Fitting a nanobody to a flavodoxin domain

A protein surface that mixes oily side chains, charges and exposed backbone poses a chemical problem: a binder gains by covering the oily parts, but pays for any polar group it buries without a partner. Our target, a flavodoxin domain-containing protein from Actinomycetota, has such a site. Every structure and outcome here is computed, so each verdict on binding is a prediction rather than a measurement.

The target: MSKFMVVYGTKSGCTRGVAQRIGECLARKGADVDVVSAQEADGLAAYDAVIVGSGIRMSQWHEPARAWVAQNAEQLQQIPVAFYTVNLTMAKEPERAPEVRAWTDPVIESSGVSPLDIGLFAGWNEPKEFSFIERTVLKALKAPQGDFRDWDAIDAWAETVSEKMGV

The starting nanobody: QVQLQESGGGLVQPGGSLRLSCAASGSISSIALMGWYRQDPGKGRELVALILDDGGTIYAGSVKGRFTISRDNAKNTVYLEMSSLKPEDTAVYYCNAFPKGRLSLDYAFWGQGTQVTVSS

Numbering runs sequentially along each chain, not by an antibody scheme. The nanobody's CDR3 loop lies against the target loop carrying Met58 and Ser59 and reaches nearby helices. Each round swaps binder residues in the current lead, the best design so far.

Round 1 swaps leucine 50 to methionine and aspartate 106 to methionine. Leu50 grazes target Ile133 and Val137, while Asp106 hydrogen-bonds to target Thr89 and the backbone of Met58, Ser59, Leu88 and Thr89. The prediction: a far worse binder. No reliable bound arrangement emerges. Losing aspartate's polar bonds is a plausible cause, though either swap could contribute.

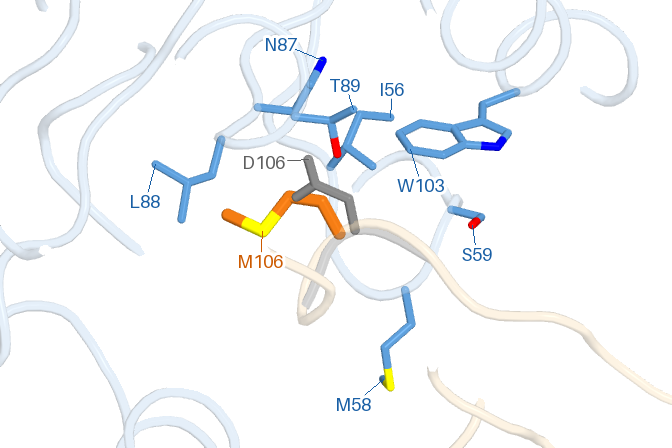
Aspartate 106 to methionine, with the old side chain gray, the new one orange, and target residues including Leu88 and Thr89 blue. Here and below, any dashes link polar atoms that lie close in one sampled model; a bond that most other predictions lack is treated as absent in the text.

Round 2 changes tyrosine 59 to isoleucine and phenylalanine 98 to glutamine. Tyr59 brushes target Ile133, and Phe98 rests against target Met58 and Leu141. This variant is expected to bind less strongly. Ile59 makes no lasting contact and Gln98 only skims the surface, suggesting that a polar amide replaces the oily ring poorly.

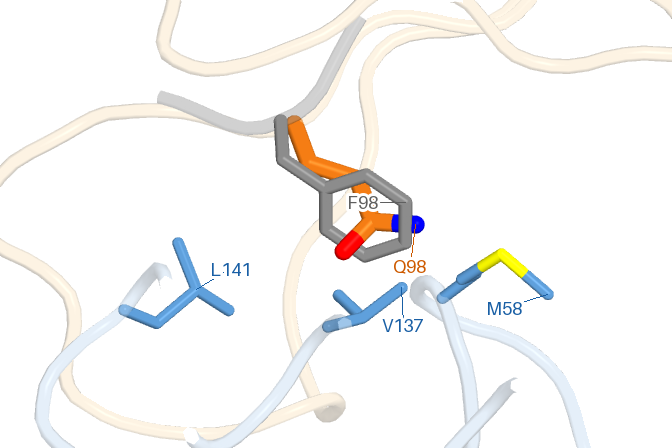
Phenylalanine 98 to glutamine, beside target Met58, Val137 and Leu141.

Round 3 tries tyrosine 59 to asparagine and leucine 103 to serine. Tyr59 lightly touches target Ile133, while Leu103 lies against target Lys142 and Pro144. Introduced into the current lead, the swaps produce essentially no change in predicted binding and are not kept. Asn59 has no steady partner, but Ser103 meets target Ala143 and hydrogen-bonds to the target's Leu141 backbone, perhaps offsetting the lost packing.

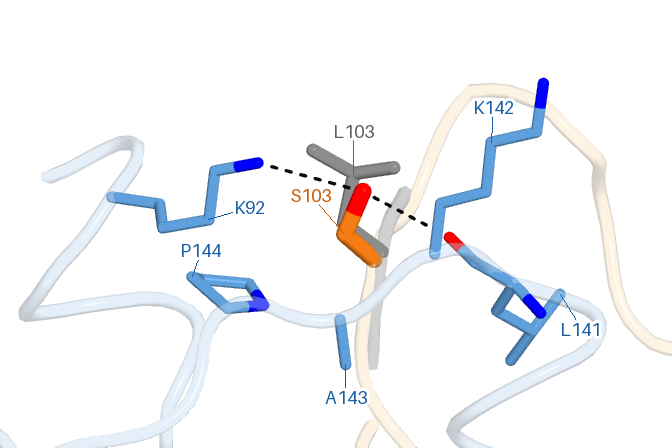
Leucine 103 to serine, near target Leu141, Lys142, Ala143 and Pro144.

Round 4 swaps isoleucine 58 to histidine and arginine 102 to tyrosine. Ile58 contacts target Ile133 and Thr136. Arg102 forms a salt bridge with target Glu99 while lying against the similarly charged target Arg96. My read of the model is a probable loss in affinity. His58 keeps target Thr136, Tyr102 hydrogen-bonds to target Arg96, and contacts appear elsewhere, but these may not repay the lost salt bridge.

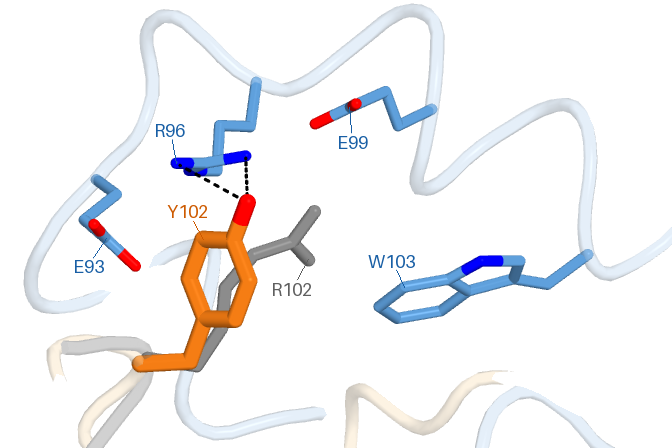
Arginine 102 to tyrosine, among target Glu93, Arg96 and Glu99.

Round 5 changes leucine 105 to glutamate and aspartate 106 to valine. Leu105 nestles among target Arg57, Phe130, Glu134, Val137 and Leu138, next to Asp106 and its hydrogen bonds. Against the current lead, the variant loses heavily on predicted affinity. The model cannot place it with confidence. The pair probably mismatches both pockets, putting charge into a largely oily one and hydrocarbon into a polar one.

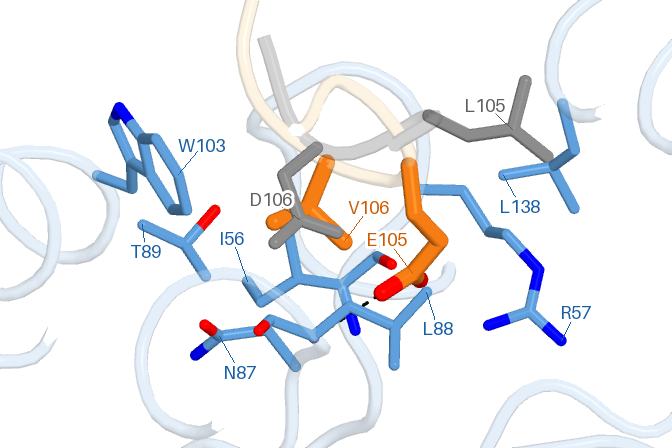
Leucine 105 to glutamate and aspartate 106 to valine, with target Arg57, Thr89 and Leu138.

Round 6 tries aspartate 106 to threonine and tyrosine 107 to alanine. Both original residues touch target Trp103, and Asp106 also bonds to target Leu88 and Thr89. The computed result: a much worse binder. Its placement is uncertain, but threonine may be unable to replace a carboxylate, and alanine leaves little to cover the tryptophan.

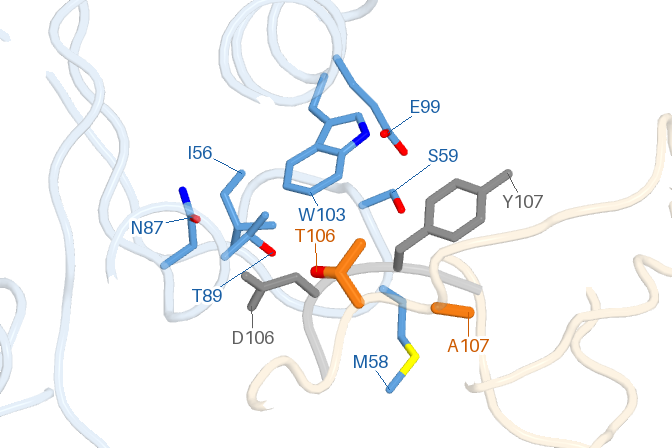
Aspartate 106 to threonine and tyrosine 107 to alanine, near target Thr89 and Trp103.

Round 7 swaps arginine 102 to methionine and serine 104 to asparagine. Arg102 pairs with target Glu99, and Ser104 sits against target Leu88. The variant is predicted to bind less strongly. Asn104 preserves serine's contact, while Met102 merely grazes target Leu141. Although binder Tyr107 now hydrogen-bonds to target Glu99, the missing salt bridge is again a likely cost.

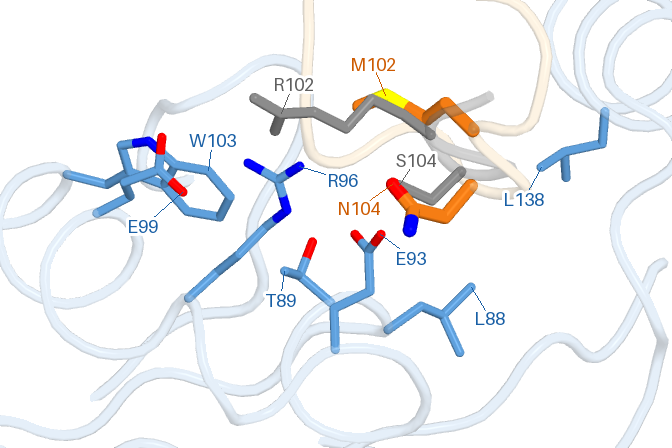
Arginine 102 to methionine and serine 104 to asparagine, with target Leu88, Arg96 and Glu99.

Round 8 changes serine 104 to threonine and aspartate 106 to glutamate. Ser104 touches target Leu88, whose backbone bonds to Asp106. In the current lead, these swaps produce a large loss in modelled binding, and no convincing complex forms. Glutamate keeps the charge but is longer, so exact reach may matter, though threonine's extra methyl could also interfere.

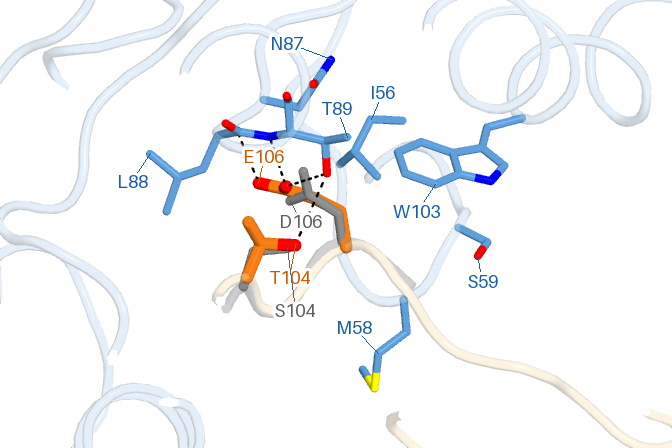
Serine 104 to threonine and aspartate 106 to glutamate, beside target Asn87, Leu88 and Thr89.

Round 9 tries tyrosine 59 to phenylalanine and phenylalanine 98 to leucine. Tyr59 skims target Ile133, and Phe98 spans target Met58 and Leu141. I read the prediction as a probable drop in affinity. Phe59 keeps the light touch, while Leu98 holds only target Met58. Oiliness alone seems insufficient without the ring's reach.

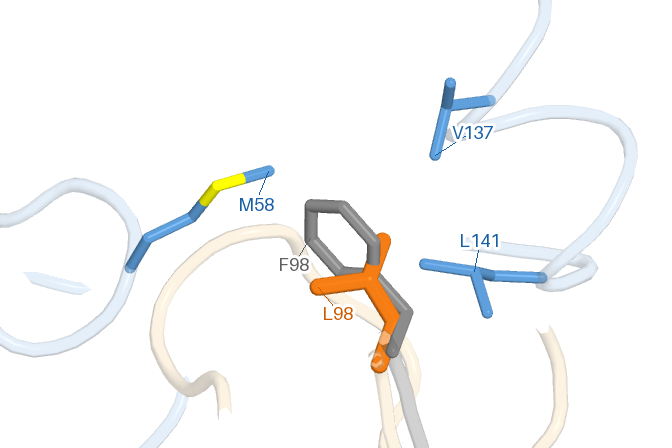
Phenylalanine 98 to leucine, with target Met58, Val137 and Leu141.

Round 10 swaps aspartate 53 to serine and leucine 103 to proline. Asp53, in CDR2, has no stable contact, and Leu103 leans on target Lys142 and Pro144. Against the current lead, this variant wins on predicted affinity, and both swaps carry forward. Ser53 remains unengaged, while Pro103 settles against target Ala143. Proline may stiffen the loop in a useful shape, but its effect cannot be separated from serine's.

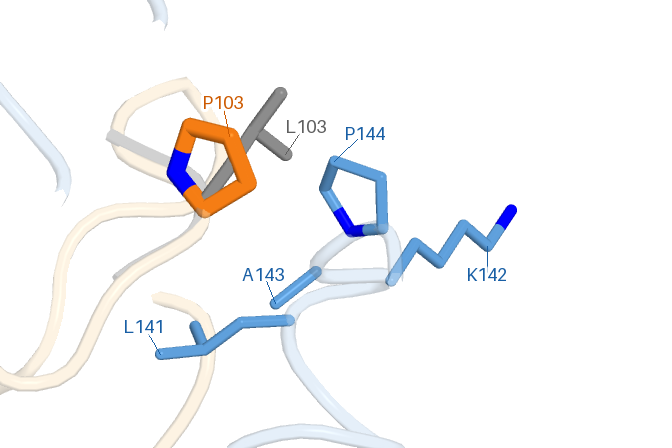
Leucine 103 to proline, near target Lys142, Ala143 and Pro144.

Round 11 applies isoleucine 58 to histidine and arginine 102 to tyrosine to this new lead. Here Ile58 touches target Thr136, and Arg102 bridges target Glu93 and Glu99. The prediction: a worse binder. His58 adds target Phe132 and Tyr102 hydrogen-bonds to target Thr89, yet the lost charge pairing appears to matter more.

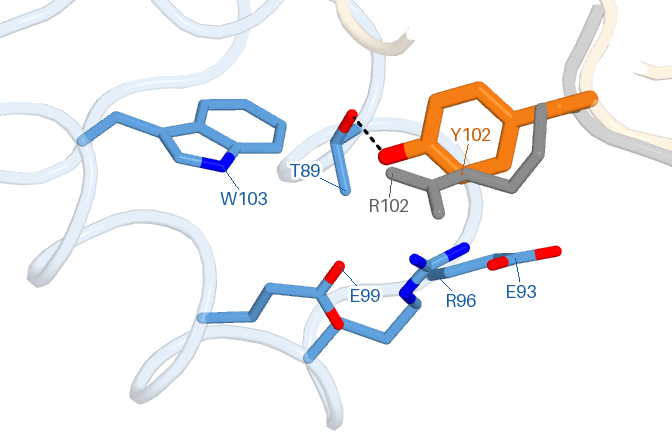
Arginine 102 to tyrosine, among target Thr89, Glu93, Arg96 and Glu99.

Round 12 changes asparagine 96 to methionine and aspartate 106 to leucine. Asn96 just reaches target Met58, while Asp106 still bonds to target Leu88 and Thr89. The variant is expected to bind far less strongly, and the model finds no dependable fit. Leucine resembles aspartate in shape, but its side chain cannot accept hydrogen bonds, which may explain the loss.

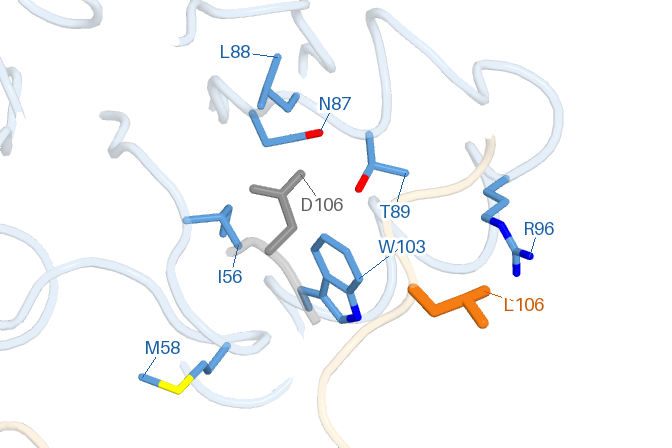
Aspartate 106 to leucine, overlaid on the earlier design's pose, with target Asn87, Leu88 and Thr89.

Round 13 tries phenylalanine 98 to valine and leucine 105 to histidine. Phe98 covers target Met58, Val137 and Leu141, and Leu105 fills the pocket by target Phe130 and Leu138. Introduced into the current lead, the pair produces a steep loss in predicted binding. The new contacts cannot be trusted, but shrinking one side chain and making the other polar probably weakens hydrophobic packing.

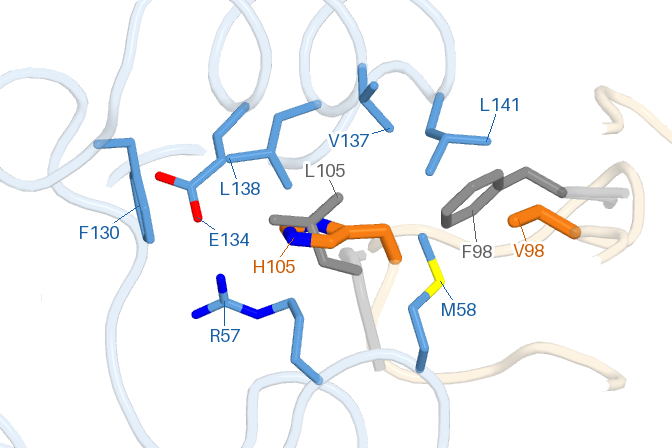
Phenylalanine 98 to valine and leucine 105 to histidine, with target Met58, Phe130, Val137 and Leu141.

Round 14 swaps proline 99 to lysine and proline 103 to glutamine. Pro99 brushes target Leu141, and Pro103 rests on target Ala143. My read of the computation is a probable large loss in affinity. Yet Lys99 gains a salt bridge with target Glu99, and Gln103 hydrogen-bonds to the target's Lys142 backbone. These contacts do not explain the result; removing both prolines may loosen the loop.

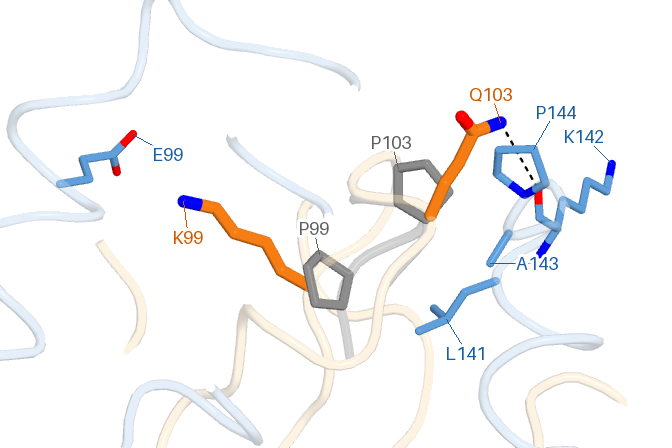
Proline 99 to lysine and proline 103 to glutamine, near target Glu99, Lys142 and Ala143.

Round 15 changes leucine 33 to valine and isoleucine 58 to histidine. Leu33, in CDR1, grazes target Val137 and Ala140, while Ile58 contacts target Thr136. The variant beats the current lead on predicted affinity and replaces it. Val33 now sits firmly against target Val137, and His58 retains target Thr136. Valine may fit this helix better, and histidine's presence here suggests that Tyr102 was the liability in rounds 4 and 11.

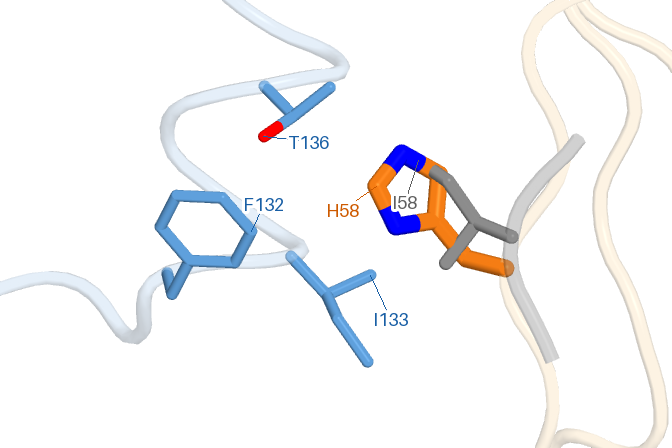
Isoleucine 58 to histidine, beside target Phe132, Ile133 and Thr136.

Round 16 tries alanine 32 to valine and glycine 101 to glutamate. Ala32 skims target Ala140 and Leu141, and Gly101 skims target Glu93. The modelled result: a better binder, which becomes the current lead. Val32 presses against both of alanine's neighbours, while Glu101 stays peripheral. Binder Leu52 and Pro103 gain packing on target Thr136 and Leu141 respectively, though binder Trp110 loses its hydrogen bond to target Met58. Fuller coverage of the helix is the likely benefit.

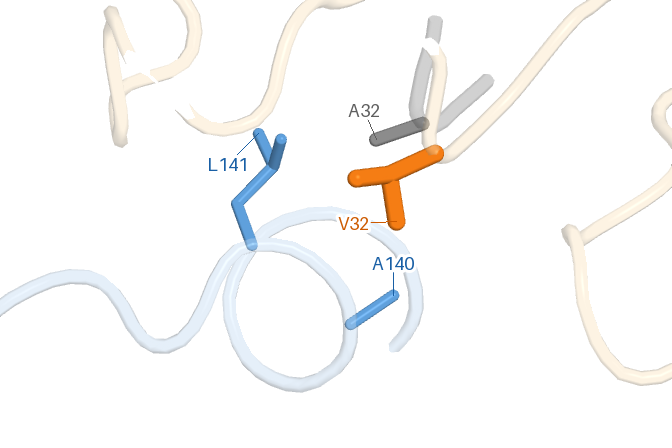
Alanine 32 to valine, with target Ala140 and Leu141.

Round 17 swaps glutamate 101 to proline and leucine 105 to arginine. Glu101 lightly touches target Glu93, while Leu105 lies among target Phe130, Val137 and Leu138. The variant is predicted to bind much less strongly and has no well-defined placement. As with glutamate and histidine at position 105, the pocket probably disfavors a polar occupant, though proline could also distort the loop.

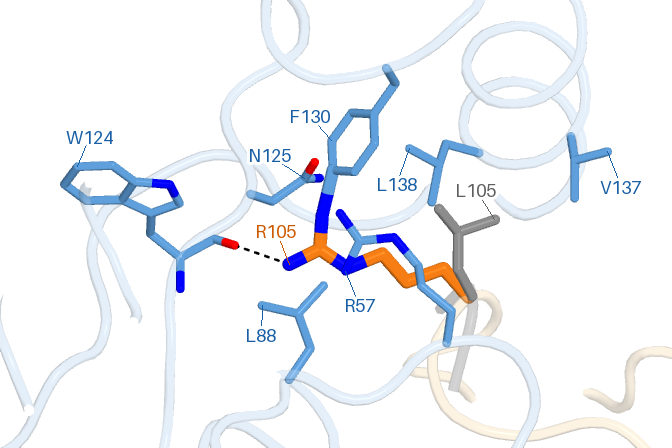
Leucine 105 to arginine, among target Arg57, Phe130, Val137 and Leu138.

The best design is the lead from round 16, predicted to bind far better than the start. It carries alanine 32 to valine, leucine 33 to valine, aspartate 53 to serine, isoleucine 58 to histidine, glycine 101 to glutamate and leucine 103 to proline, and its interface is modelled with confidence.

Its sequence: QVQLQESGGGLVQPGGSLRLSCAASGSISSIVVMGWYRQDPGKGRELVALILSDGGTHYAGSVKGRFTISRDNAKNTVYLEMSSLKPEDTAVYYCNAFPKERPSLDYAFWGQGTQVTVSS

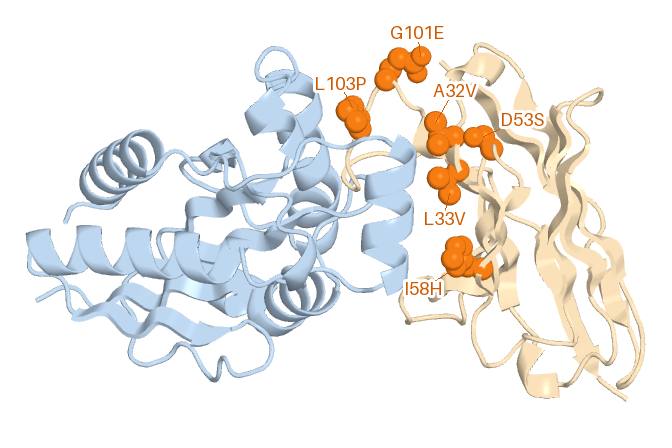
The whole final complex, with the target pale blue, the binder pale orange and side chains that differ from the start as orange spheres.

Because every swap came with a partner, lessons about single positions remain inferences. The predictions favor an interface carried by CDR3: a short carboxylate at Asp106 for target Leu88 and Thr89, an oily Leu105 for the pocket by target Phe130 and Leu138, a broad ring at Phe98 across target Met58 and Leu141, and a positive Arg102 for target Glu93 and Glu99. Around that core, they favor compact valines at binder positions 32 and 33 against the target helix, and prolines at 99 and 103 in the binder's loop. They argue against replacing Asp106, even with glutamate, putting polar groups at 105, shrinking Phe98, neutralizing Arg102, or trading both prolines for extra polar contacts.